# Mutations in a minibinder against Vibrio acyloxyacyl hydrolase

The target is acyloxyacyl hydrolase from Vibrio.

Target sequence: MKNIISTFIIYFFSSSCLASTFIEIKFGGWSHHFNTKDEFNEVHEGIGLEVYSLDTNNNQVGVGYWRMKDSLNVSSDYFGLNYRYKIRINNNIEILPSVGLSYFEKGKKENGSITKHSGSSLIPSLSFNFYEKYGLDLFYVPEGSLSYSDTIFFRLSYRIIFL

Starting binder sequence: NKAEVLAKFIEVLIEAMMKADDEEDEEDEEDDDDDDDKGGKKYFKVIEAIIKALEAFEEAMSSPNDDDVTKAAERAMEILQKALESVQ

All structures and changes in binding described here are computed, not measured.

## Design 1: asparagine in place of Met17

Met17, in the binder's first helix, lies against Ile47, Gly48 and Leu49 of a target strand. Asparagine here leaves a binder predicted to be weaker, with no reliable placement on the target. A short polar side chain probably covers this nonpolar patch poorly.

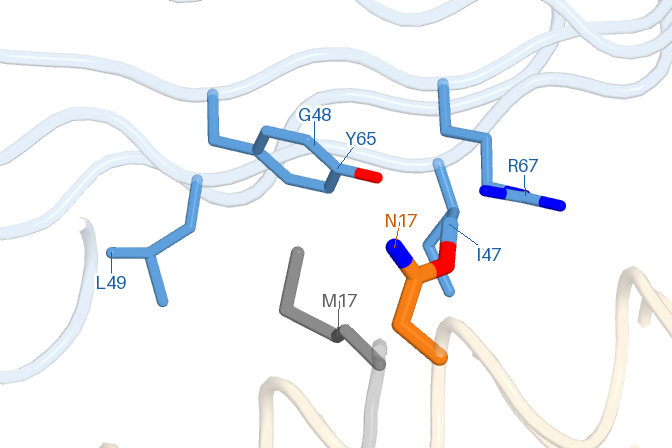
Asparagine in place of Met17 near target Ile47, Gly48 and Leu49, with the old side chain gray, the new one orange and target residues blue. The close-ups each come from a single predicted structure, whose polar contacts are dashed; the description keeps to bonds found in a majority of the models.

## Design 2: asparagine in place of Leu6, leucine in place of Ile51

Binder Leu6 contacts target Phe13 and Phe162, while Ile51, in the second helix, meets target Tyr158. Per the model, the pair probably impairs recognition of the target. The binding position becomes uncertain. An amide between aromatic rings is the likelier cost, although neither mutation is tested alone.

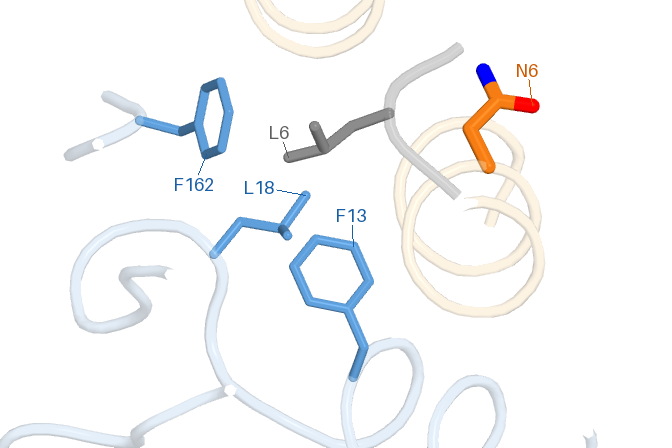
Asparagine in place of Leu6, overlaid on the earlier pose, with target Phe13, Leu18 and Phe162.

## Design 3: phenylalanine in place of Glu58

Binder Glu58 forms a salt bridge with target Lys133 and rests against Ile160. Versus the running best, still the starting design, the phenylalanine variant is predicted to be the weaker binder. No dependable complex emerges. A rigid ring may fit poorly where a flexible polar side chain sat.

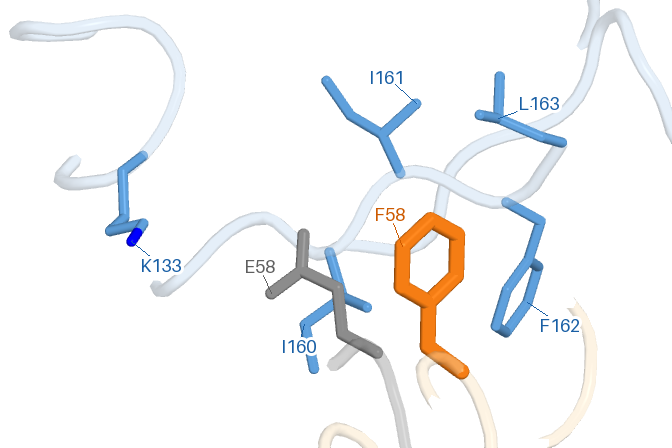
Phenylalanine in place of Glu58, with target Lys133, Ile160, Ile161 and Phe162.

## Design 4: serine in place of Glu11, phenylalanine in place of Tyr43

Binder Glu11 touches target Ile10. Binder Tyr43 lies over target Gly28, Glu45 and Gly46, hydrogen bonding to both glycine backbones. This variant is predicted to bind less strongly, and its orientation is unresolved. Phenylalanine lacks the hydroxyl that presumably makes those bonds, though serine may also contribute.

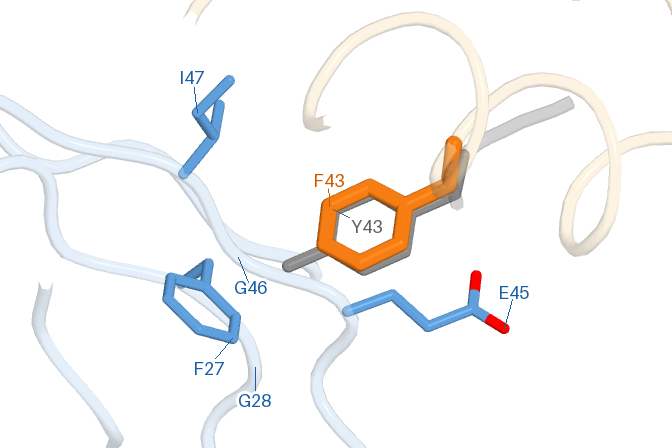
Phenylalanine in place of Tyr43, with target Gly28, Glu45 and Gly46.

## Design 5: proline in place of Ala7

Binder Ala7 only grazes target Phe13. The predicted outcome is a binder on par with the running best, which is retained. Proline brushes target Ser14, and binder Ile51 gains contact with target Phe27. Proline usually strains helices but may be tolerated this near the start of one.

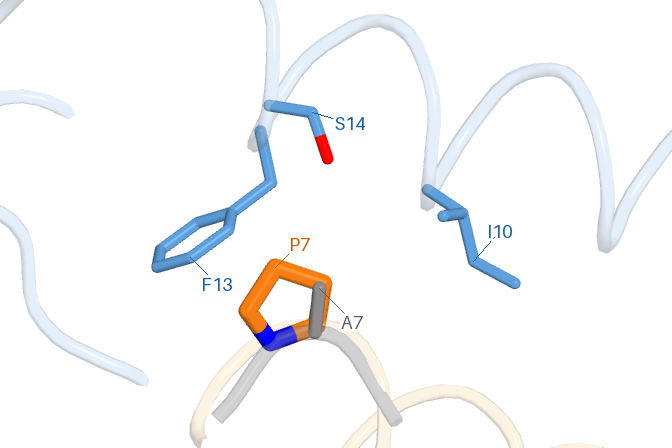
Proline in place of Ala7, with target Ile10, Phe13 and Ser14.

## Design 6: valine in place of Ile10, lysine in place of Leu54

Binder Ile10 contacts target Phe13 and Ile23, and binder Leu54 contacts target Ile25 and Ile160. With both altered, the modelled grip stays about as it was, and neither mutation is kept.

The binder shifts. Val10 additionally reaches target Ile9 and Val51, and Lys54 lies along target Ile160 and Phe162, presumably using its hydrocarbon stem. Binder Glu55 loses its hydrogen bond to target Tyr158. Gains and losses may cancel.

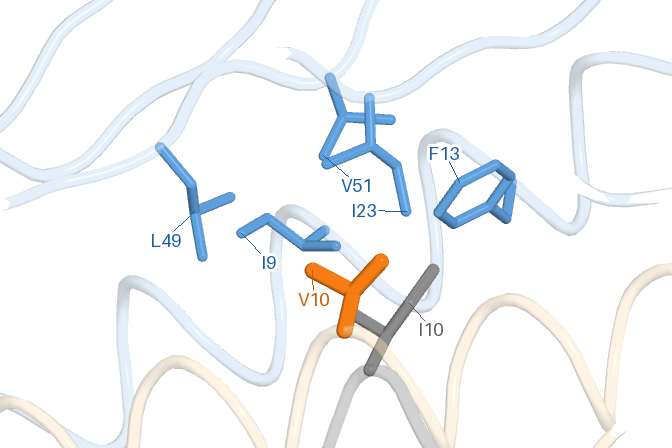
Valine in place of Ile10, with target Ile9, Phe13, Ile23 and Val51.

## Design 7: phenylalanine in place of Tyr43, leucine in place of Glu55

Binder Tyr43 hydrogen bonds to the target's Gly28 and Gly46 backbone, and binder Glu55 to target Tyr158. The two mutations leave a binder predicted to be weaker, without a well-defined docking position. Neither new side chain can hydrogen bond. The outcome shared with design 4 casts suspicion on the missing hydroxyl without isolating it.

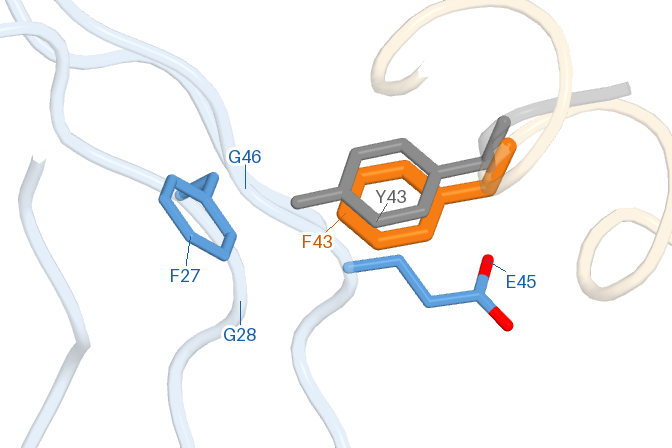
Phenylalanine in place of Tyr43, with target Phe27, Gly28, Glu45 and Gly46.

## Design 8: methionine in place of Ala7, alanine in place of Glu11, asparagine in place of Ile51, tyrosine in place of Glu55

Binder Ala7 skims target Phe13, Glu11 touches target Ile10, and Ile51 and Glu55 both meet target Tyr158. Per the model, this set probably impairs recognition. No trustworthy interface remains to inspect. Replacing both partners of Tyr158 may be costly, but the four effects cannot be separated.

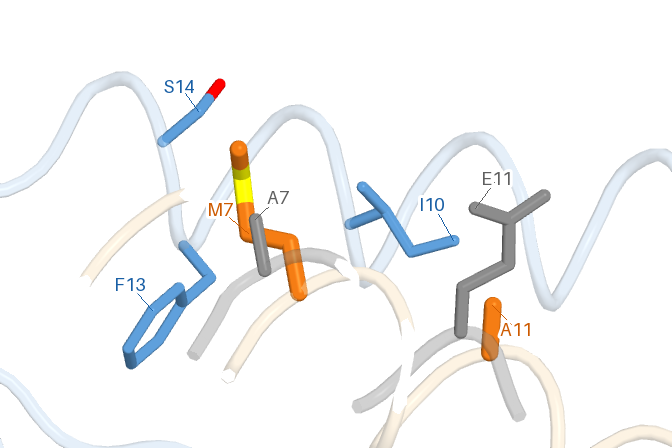
Methionine in place of Ala7 and alanine in place of Glu11, with target Ile10, Phe13 and Ser14.

## Design 9: leucine in place of Glu11

Binder Glu11 carries a charge beside Ile10 of the target's helix. Versus the running best, the leucine variant is expected to be the stronger binder, and it is carried forward.

Leu11 contacts target Ser6 and Ile9, while binder Leu6, Ala7 and Ile10 gain contacts with target Thr21, Phe13 and Val51, respectively. A nonpolar side chain likely suits this largely hydrophobic helix better than a carboxylate. The salt bridge from binder Glu58 to target Lys133 disappears, suggesting it is dispensable.

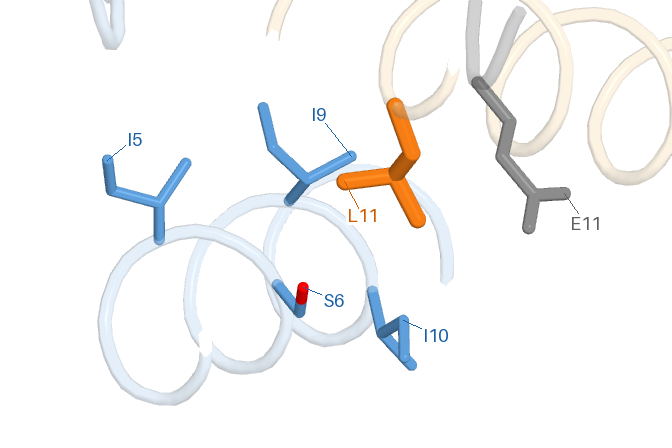
Leucine in place of Glu11, with target Ile5, Ser6, Ile9 and Ile10.

## Design 10: glutamine in place of Ala3, lysine in place of Met77

Binder Ala3 makes only marginal contact with target Phe13 and Leu18, and Met77, in the third helix, has no persistent target partner. This variant is predicted to bind more strongly and becomes the running best. Gln3 settles against both target residues, while Lys77 stays off the interface. Glutamine's longer reach is the plausible cause, though an indirect effect of lysine is possible.

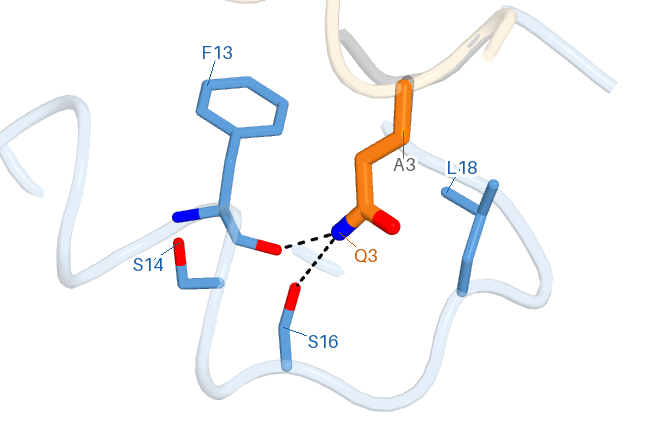
Glutamine in place of Ala3, with target Phe13, Ser14, Ser16 and Leu18.

## Design 11: methionine in place of Gln3, valine in place of Ile10, leucine in place of Met17, tyrosine in place of Glu58

Binder Gln3 contacts target Phe13 and Leu18, and Ile10 meets target Phe13, Ile23, Leu49 and Val51. Met17 spans target Ile47 to Leu49 and Tyr65, and Glu58 meets target Ile160 and Phe162. Computed binding is far looser than in the running best, and the model cannot place the variant with confidence. A ring at position 58 echoes design 3, and branched leucine may lack methionine's reach, but neither is isolated here.

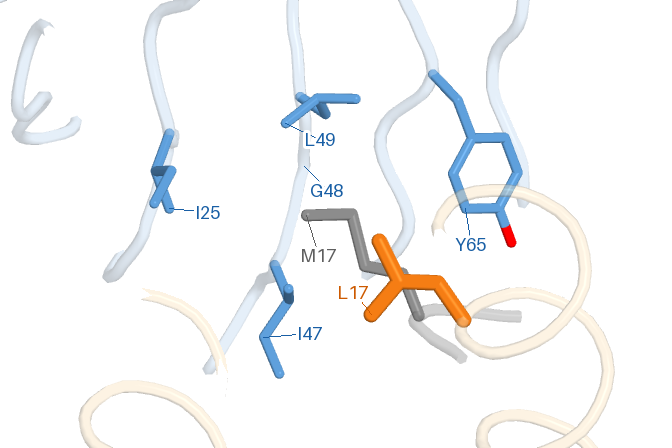
Leucine in place of Met17, with target Ile47, Gly48, Leu49 and Tyr65.

## Design 12: phenylalanine in place of Leu11, methionine in place of Glu15, arginine in place of Tyr43, aspartate in place of Glu58

Binder Leu11 touches target Ser6 and Ile9, and Glu15 forms a salt bridge with target Lys2. Tyr43 bonds to the target's Gly28 and Gly46 backbone, and Glu58 lies against target Ile160 and Phe162. These mutations greatly loosen the predicted grip, leaving no credible bound arrangement. Losing both the tyrosine and the salt bridge could explain this, as could aspartate's shorter reach.

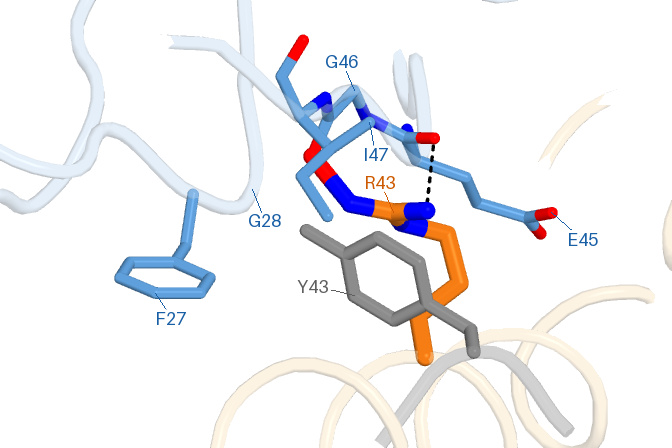
Arginine in place of Tyr43, with target Phe27, Gly28, Glu45 and Gly46.

## Design 13: valine in place of Leu11

Binder Leu11 rests against target Ser6 and Ile9. Valine leaves a binder predicted to be about equally good, so leucine stays. Val11 keeps both contacts, suggesting that either aliphatic side chain suffices.

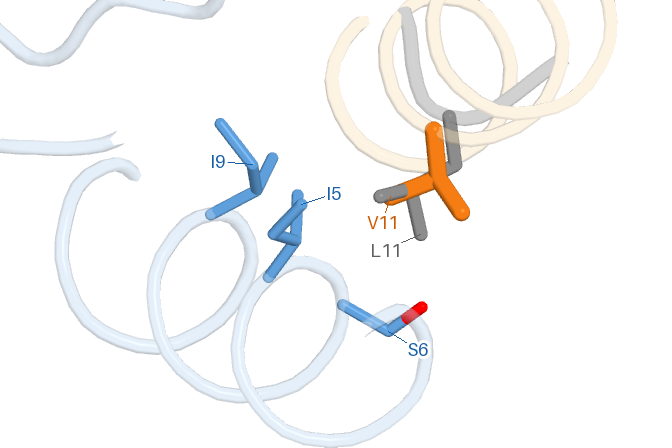
Valine in place of Leu11, with target Ile5, Ser6 and Ile9.

## Design 14: valine in place of Ile10, glutamate in place of Lys38, glutamine in place of Glu58, glutamate in place of Ala83

Binder Ile10 sits among target Phe13, Ile23, Leu49 and Val51, and Glu58 against target Ile160 and Phe162. Binder Lys38 and Ala83 make no lasting target contact. Per the model, the combination probably enhances recognition, and all four mutations are carried forward.

Val10 trades target Ile23 for Ile9. Gln58 keeps the glutamate's contacts and adds a hydrogen bond to the backbone of target Ile161, while binder Gln3 gains one to the backbone of target Ser16. Both new glutamates remain off the interface. A neutral amide, able to donate hydrogen bonds, plausibly suits position 58, but no single mutation can be credited.

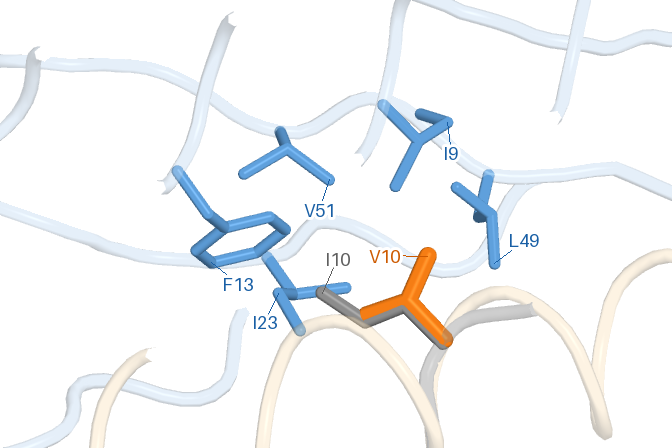
Valine in place of Ile10, with target Ile9, Phe13, Leu49 and Val51.

## Design 15: valine in place of Ile47, valine in place of Phe57

In the binder's second helix, Ile47 contacts target Phe27 and Phe57 contacts target Phe162. Versus the running best, the double-valine variant is predicted to be the stronger binder, and it is kept. Val47 meets both Phe27 and Ile47 of the target, Val57 only brushes Phe162, and binder Glu55 gains contact with target Ile160. Smaller side chains may let the helix seat better, though the contacts do not clearly explain the gain.

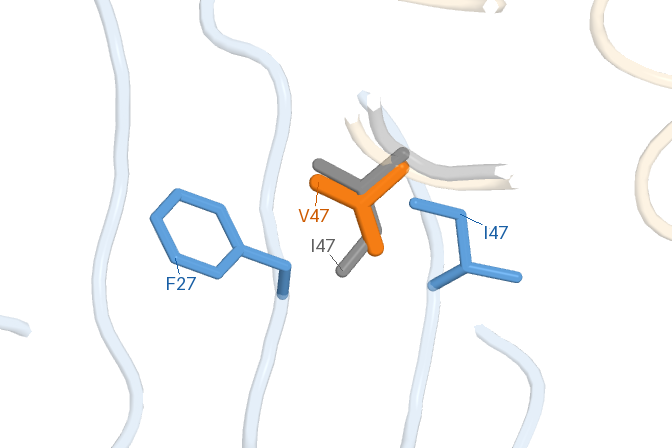
Valine in place of binder Ile47, with target Phe27 and Ile47.

## Overall best design

Design 15 is the overall best, with a confidently modelled interface and predicted binding far stronger than at the start.

Final binder sequence: NKQEVLAKFVLVLIEAMMKADDEEDEEDEEDDDDDDDEGGKKYFKVVEAIIKALEAVQEAMSSPNDDDVTKAAERAKEILQKELESVQ

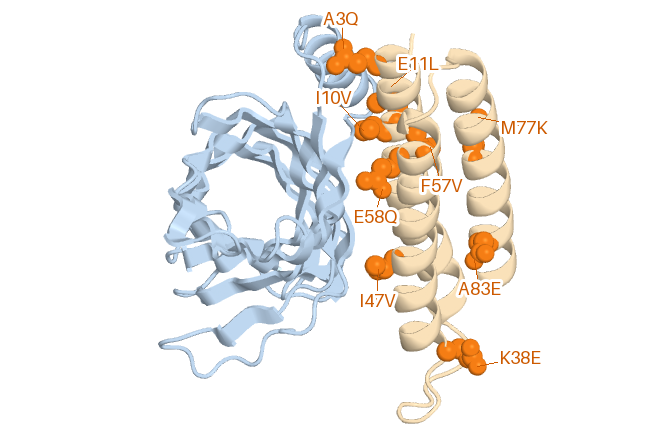
The final complex, with the target pale blue, the binder pale orange and side chains that differ from the start as orange spheres.

## What the predictions favor

The predictions favor two binder helices laying nonpolar side chains across the target's helix and strands. On the first, Leu6, Val10, Ile14 and Met17 cover a surface that includes target Ile9, Phe13, Leu49 and Tyr65, with leucine or valine at position 11. On the second, Val47, Ile50, Ile51 and Leu54 span target Ile25, Phe27, Tyr158 and Ile160, and position 57 needs no aromatic ring.

Polar side chains are favored where they find partners. Binder Gln3, Tyr43 and Gln58 hydrogen bond to target backbone, Asp21 pairs with target Arg67, and Glu55 bonds to target Tyr158.

Single mutations argue against asparagine at binder position 17, phenylalanine at 58 and glutamate at 11. Replacing Tyr43 or putting asparagine at 6 or 51 also looks unfavorable, though that evidence comes only from combined mutations.